Student: A histidine, set on a strand among loops, marks this site on RsmD, a 16S rRNA guanine methyltransferase from a Bacillota bacterium.

The target sequence is: MRIITGTAKGHRLKSLKGQQTRPTADRVKEAVFNVLNPVIAGSHFLDLFAGTGNVGIEALSRGAEYAIFIDENPAACQVIKENLEKTRLLDRAEVYRQDARRAIEILSRRGKQFTLIFVDPPYRQGLVEPVLRLIDQNNLLVQAGWIIVESGANEQLPETVGRLSLFRRATYGDTRISYYQLGGVSPLANQRGEDRRMI

The starting nanobody is: EVQLAESGGGLVEPGGSLRLSCAASGRIKSIYAMGWGRQAPGKQRELVATIYSGGSTSYVDSVKGRFTISRDNAKNTVYLQMNSLKPEDTAVYYCNAVILQPRFGAYDSWGQGTQVTVSS

Structure prediction before any mutation:
Amino acid sequence: MRIITGTAKGHRLKSLKGQQTRPTADRVKEAVFNVLNPVIAGSHFLDLFAGTGNVGIEALSRGAEYAIFIDENPAACQVIKENLEKTRLLDRAEVYRQDARRAIEILSRRGKQFTLIFVDPPYRQGLVEPVLRLIDQNNLLVQAGWIIVESGANEQLPETVGRLSLFRRATYGDTRISYYQLGGVSPLANQRGEDRRMI
Amino acid sequence: EVQLAESGGGLVEPGGSLRLSCAASGRIKSIYAMGWGRQAPGKQRELVATIYSGGSTSYVDSVKGRFTISRDNAKNTVYLQMNSLKPEDTAVYYCNAVILQPRFGAYDSWGQGTQVTVSS
């Protein structure tokens, strides 16, 4: 697996041995970053199920300003750090060993927001919608930001989750990429009872 | 400490035009995107137009072909040209800027809003 474009183009990334983790295929990654091209420069990128860091490191290589990598597997976190060192991108990254849902809450308490969020949970475990709802509820996405979801082609994903709306979808063999953006920003006290604060 | 100064709102007849302006000032390190949201009475605020630092634009479907966002980079100012206005466009329009600070993250900054009213 390698970096396709940018300052780290052509670097081969270390893989996670002994795991059945399926990193994003190079063709799917290329297609995703072609879609992200208008918005990648200067972005603040969150890789929520980072694996080897394949997607987040590509974002940095293409001009993302900063990236946070989340994975609960300590071996994956070590591989992400090694790949960041190898590509000379470690100074623009943070790597956290943490469950993705817990990480969303922690990042929110730290006041973090992102312009791009990549969500690639294990397929067919029903994790996508709960993660999207937490991202929305915790205000992790800035108003002009995008969430990119990788899932199995046979998974049904909602067209809306809270304020998030699906605006693009593409299928590549057994892989589906779904793109969400905020459809509206509101004081949620008037919309959902208790409240959500505006940023 | 970013201030957004909006102008250009007002009352207009259906089919008319208005041009909104928003100037950003203060401690600006990096602007990722600027844009406009709107909030009609009893509705959520919705983002209607965005211009990204690279020049790409995005619009909500209900305004495509009628509204045009543009930017003057030297002044950190965005404009929203609103043509063929409909009563459904009646709302408070808010300027938005997405501001980046390395290692500290991104954040939204919003203006105070300017009223646009489209009625006979």

Tutor: That is the target's His44, numbering each chain sequentially rather than by an antibody convention. All structures and binding effects here are predicted, not measured.

Student: True or false: Tyr32→Val in the binder's CDR1 would boost affinity.

Tutor: False; predicted affinity drops sharply. Tyr32 hydrogen-bonds to the backbone of target Val39 and rests against Val39, Gly42, Ser43 and Thr115. With valine, no reliable binding arrangement emerges, probably because it lacks both the ring's reach and the hydroxyl. Tyrosine stays.

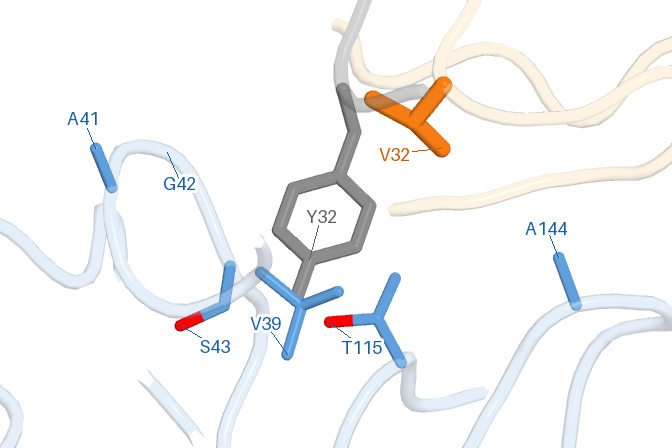
Tyr32→Val, with the old side chain gray, the new one orange, and target residues including Val39, Gly42, Ser43 and Thr115 blue. Here and below, any dashes link polar atoms that lie close in one sampled model; the discussion ignores those that don't recur across predictions.

Student: Would Tyr52→Asp/Arg103→Thr tighten or loosen the grip?

Tutor: Loosen it greatly, by prediction. In CDR2, Tyr52 lies against target Val39 and Ala144 and hydrogen-bonds to the latter's backbone. In CDR3, Arg103 meets target Tyr66, Asp91 and Lys112. The mutant cannot be placed with confidence and is dropped. Aspartate may suit those nonpolar neighbors poorly, but either mutation could be responsible.

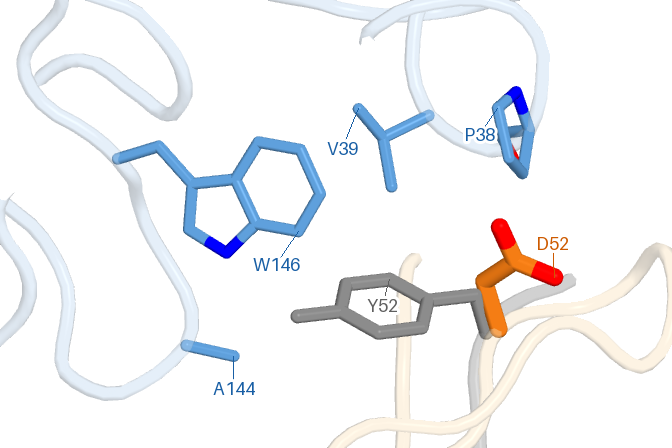
Tyr52→Asp beside target Pro38, Val39, Ala144 and Trp146.

Student: Does Arg103→Glu make a better or a worse binder?

Tutor: A better one in the predictions, and it becomes the best design so far. Arginine leans on target Tyr66 and hydrogen-bonds with Asp91 and Lys112, whereas glutamate has no lasting partner. Binder contacts with target Gly42 and Gln113 also go, but binder Lys29 gains a salt bridge to target Glu65, so the benefit may be indirect.

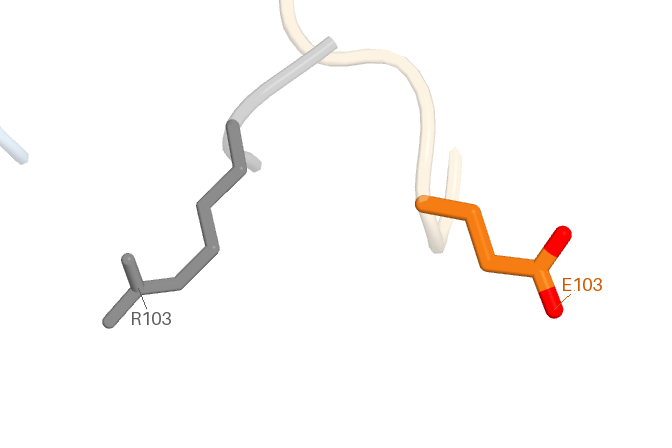
Arg103→Glu, with the old binder laid onto the new pose and no target residue near enough to draw.

Student: Would Tyr52→Ile/Ser53→Val count as affinity maturation?

Tutor: No, it badly erodes predicted affinity, so neither is kept. Isoleucine touches target Pro38 and Val39 but gives up tyrosine's packing and hydrogen bond with Ala144. Binder residue 53 only grazes target Ala41 either way. CDR3 regains hydrogen bonds to target Lys112 and Gln113, apparently without compensating. Losing the Ala144 contacts is a plausible cause, though the pair leaves that unresolved.

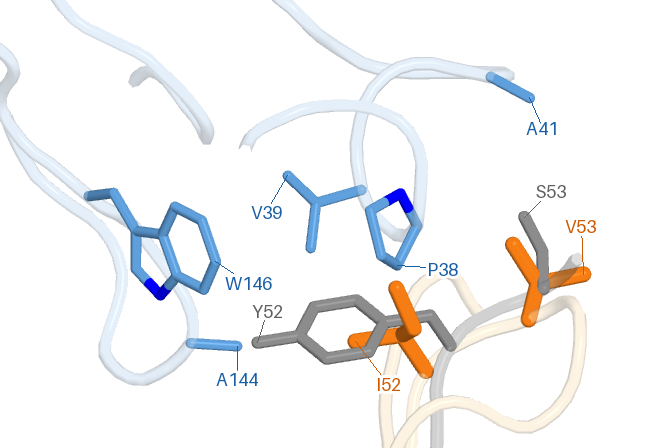
Tyr52→Ile/Ser53→Val near target Pro38, Val39, Ala41 and Ala144.

Student: Does the Ser53→Glu mutant gain or lose affinity against the best design so far?

Tutor: It loses modelled affinity, so serine remains. Serine brushes target Ala41, while glutamate finds no stable contact. That small difference hardly explains the loss.

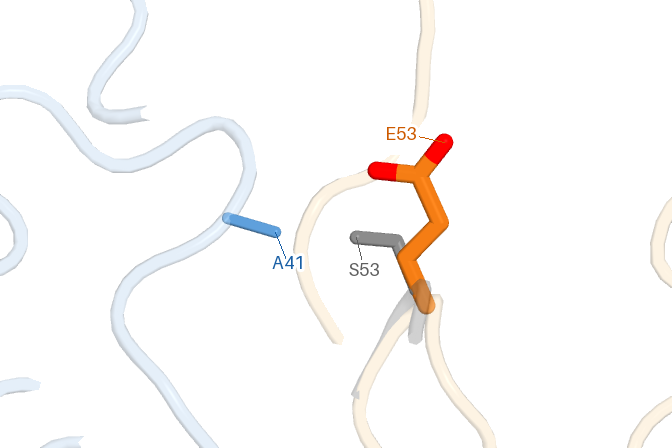
Ser53→Glu with target Ala41.

Student: What happens to binding with Leu100→Thr in CDR3?

Tutor: Predicted binding increases greatly, and Thr100 joins Glu103 in the best design so far. Both leucine and threonine sit against target His44. Binder Pro102 now settles onto target Glu65, whose salt bridge with binder Lys29 disappears. A smaller, more polar residue may fit better beside the histidine and let the loop seat itself.

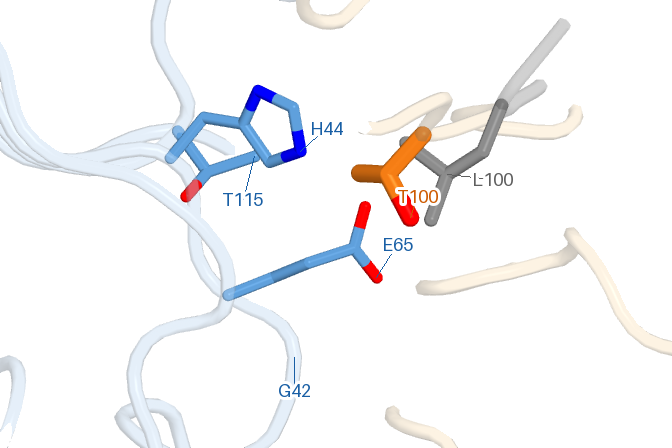
Leu100→Thr among target Gly42, His44, Glu65 and Thr115.

Student: True or false: Tyr52→Phe/Asp108→His would raise affinity.

Tutor: False; computed affinity goes down, and the pair is set aside. Phenylalanine preserves the packing but loses tyrosine's hydrogen bonds, here to target Ala144 and Trp146. In CDR3, histidine retains aspartate's contacts with target Val142 and Gln143. The binder also shifts, breaking the backbone bond between its framework Arg45 and target Val185. The missing hydroxyl may matter, but histidine could contribute too.

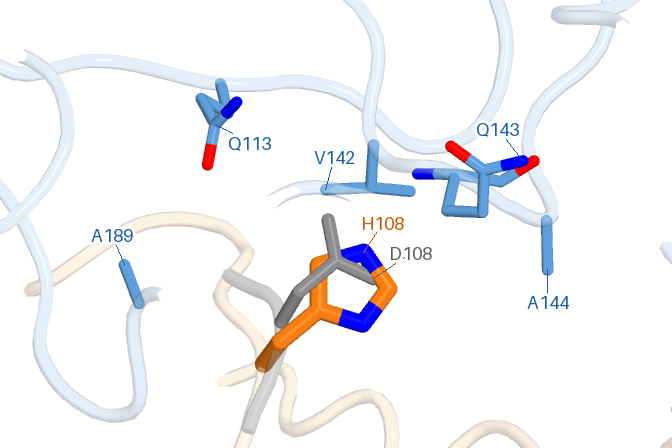
Asp108→His near target Gln113, Val142, Gln143 and Ala144.

Student: Would Val98→Phe/Asp108→Ser tighten or loosen the hold?

Tutor: It is predicted to loosen it severely, so both are discarded. Binder Val98 and Asp108 press against target Val142, and Asp108 also hydrogen-bonds to the backbone of Gln143. The mutant has no trustworthy docked position. Phenylalanine might crowd this patch, or serine might cover too little of it.

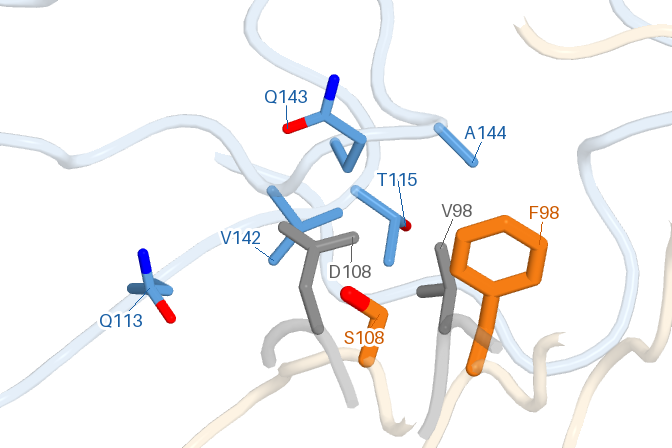
Val98→Phe/Asp108→Ser with target Thr115, Val142 and Gln143.

Student: Is the binder better or worse with Gln101→Arg?

Tutor: Neither; its predicted binding is comparable, and glutamine stays. Both side chains merely skim target His44 and Glu65 from CDR3, so the added charge seems to find little use.

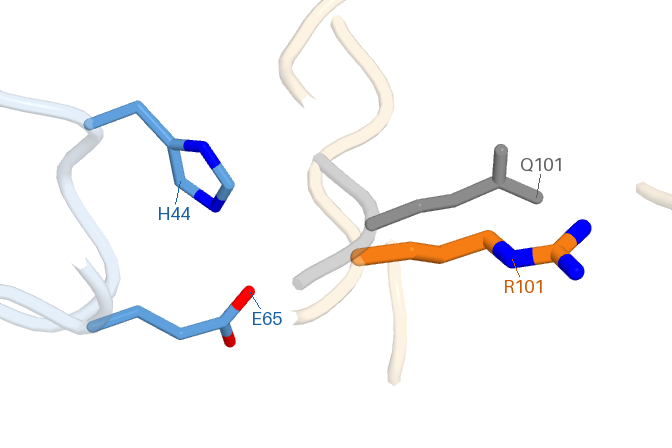
Gln101→Arg beside target His44 and Glu65.

Student: Would Ala106→Asp be an affinity-maturing mutation?

Tutor: No, expected affinity falls steeply, and alanine is retained. This CDR3 residue makes a backbone-to-backbone hydrogen bond with target Gln113 and nestles against Phe114. With aspartate, the binder's placement becomes uncertain. A larger, charged group is probably hard to accommodate so close to the target.

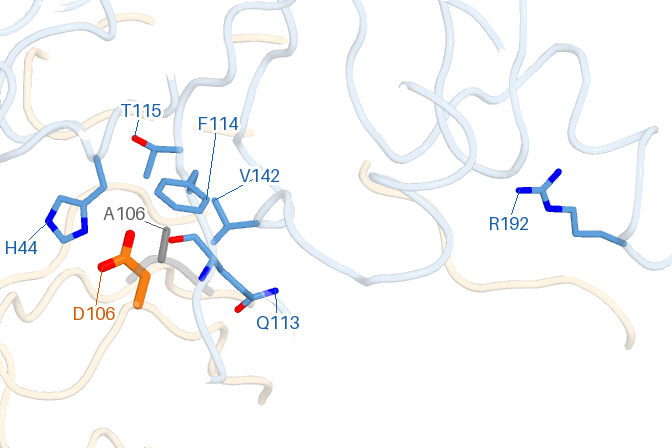
Ala106→Asp amid target His44, Gln113, Phe114 and Thr115.

Student: Does Tyr107→Asp/Asp108→Asn gain or lose affinity?

Tutor: It loses predicted affinity and is not carried forward. In CDR3, Tyr107 lies against target Arg192, whereas aspartate only brushes Gln113 and Val142. Asn108 keeps the hydrogen bond to target Gln143 but no longer packs with Val142. Either loss could account for the decline.

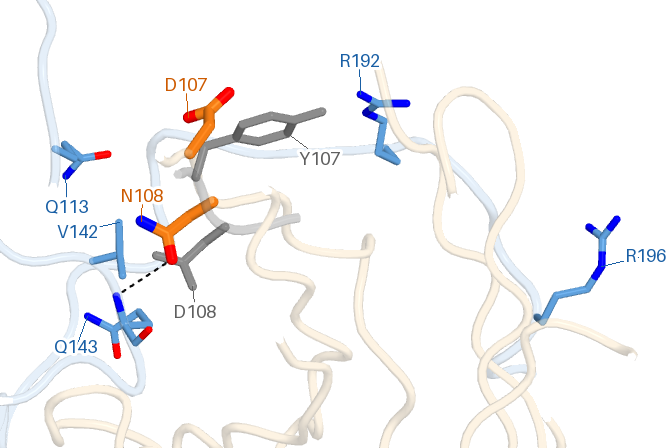
Tyr107→Asp/Asp108→Asn with target Gln113, Val142, Gln143 and Arg192.

Student: Suppose we introduce Lys29→Tyr/Glu103→Arg. What happens to binding?

Tutor: Modelled binding increases, making this the best design so far. In CDR1, Lys29 has no persistent contact by now, and tyrosine lightly touches target Glu65. Arg103 keeps glutamate's backbone hydrogen bond to target Lys112 and restores packing against Tyr66. Since glutamate is preferred in the starting background, either the preference depends on neighbors such as binder Thr100, or Tyr29 supplies the gain.

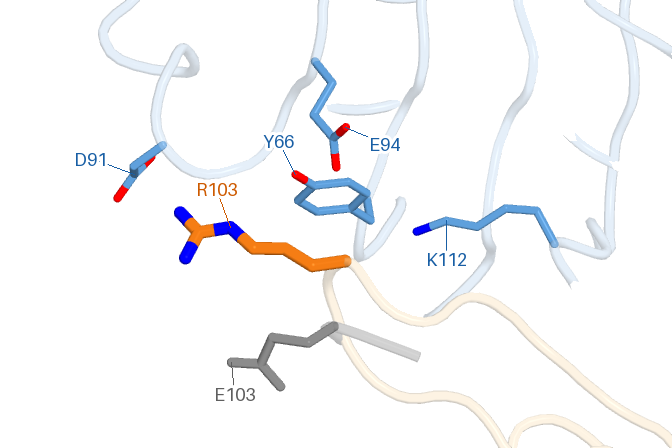
Glu103→Arg near target Tyr66, Asp91, Glu94 and Lys112.

Student: True or false: Thr100→Leu would now boost affinity.

Tutor: False; predicted affinity goes far down, so threonine stays. Leucine still meets target His44, but the binder shifts and its Pro102 leaves target Glu65. New hydrogen bonds from binder Tyr29 to target Glu65 and binder Tyr52 to target Trp146 do not rescue it. Threonine is thus favored in both backgrounds, perhaps through how it positions CDR3.

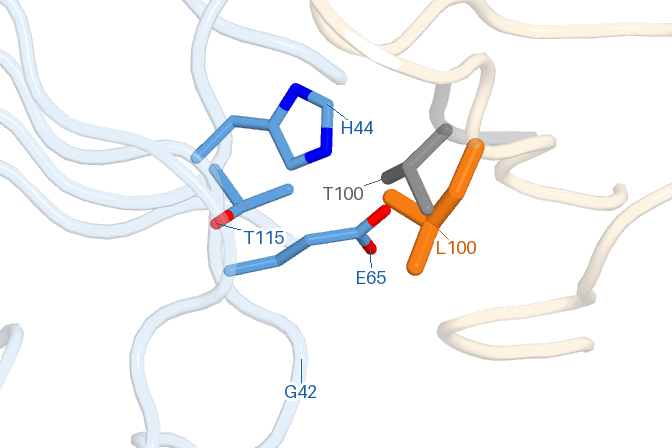
Thr100→Leu among target Gly42, His44, Glu65 and Thr115.

Student: Would Ser30→Asn in CDR1 tighten or loosen the grip?

Tutor: Neither, the predictions suggest, and serine remains. Asparagine turns a glancing contact with target Glu65 into a hydrogen bond, which may only repay the cost of displacing water.

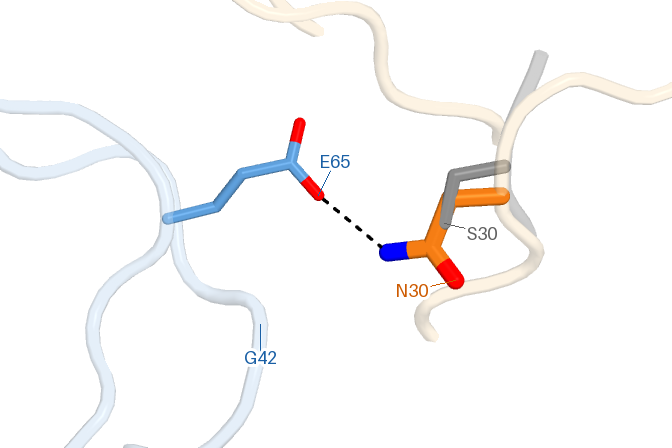
Ser30→Asn with target Gly42 and Glu65.

Student: Does Thr50→Ile in CDR2 give a better or a worse binder?

Tutor: Neither; computed binding stays comparable, so it is not adopted. Isoleucine packs against target Ala144, which threonine scarcely reaches, but the binder also shifts, possibly offsetting the added contact.

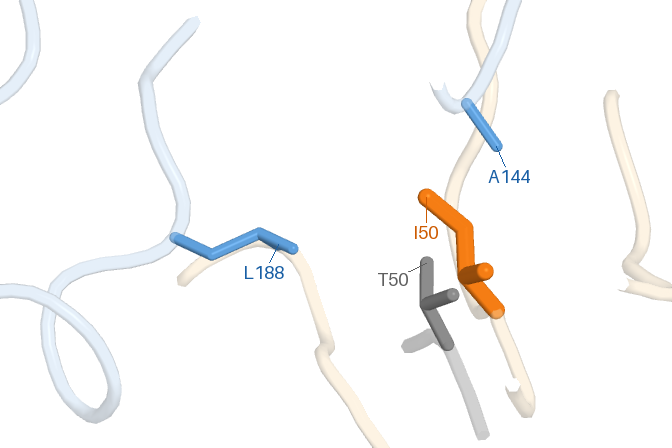
Thr50→Ile beside target Ala144 and Leu188.

Student: Which design comes out best overall?

Tutor: The one carrying Lys29→Tyr/Leu100→Thr, with residue 103 back to arginine. It is predicted to bind far better than the start, and its interface is modelled with confidence.

Its sequence is: EVQLAESGGGLVEPGGSLRLSCAASGRIYSIYAMGWGRQAPGKQRELVATIYSGGSTSYVDSVKGRFTISRDNAKNTVYLQMNSLKPEDTAVYYCNAVITQPRFGAYDSWGQGTQVTVSS

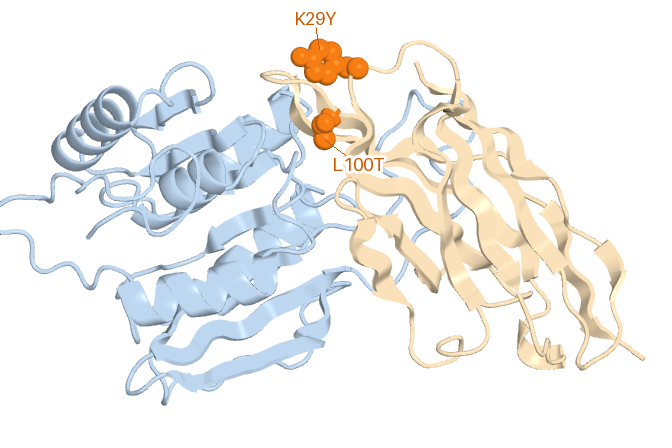
The whole final complex, with the target pale blue, the binder pale orange and side chains that differ from the start as orange spheres.

Student: So what does this target want from a binder?

Tutor: The predictions favor tyrosines at binder positions 32 and 52, combining ring packing around target Val39 with hydrogen bonds to the target backbone, though the evidence for 52 comes only from paired mutations. In CDR3, they favor threonine over leucine at 100 beside target His44, with Pro102 against target Glu65, and a small alanine at 106. Binder Val98 and Asp108 cover target Val142 and Gln143, while framework Arg45, Leu47 and Trp110 extend the interface across target Gln143, Ala144 and Val185.

They disfavor acidic residues at binder positions 53 and 106, and the paired replacements involving Asp108. The choice at 103 may depend on its surroundings, and an extra contact at 30 or 50 brings no clear predicted gain.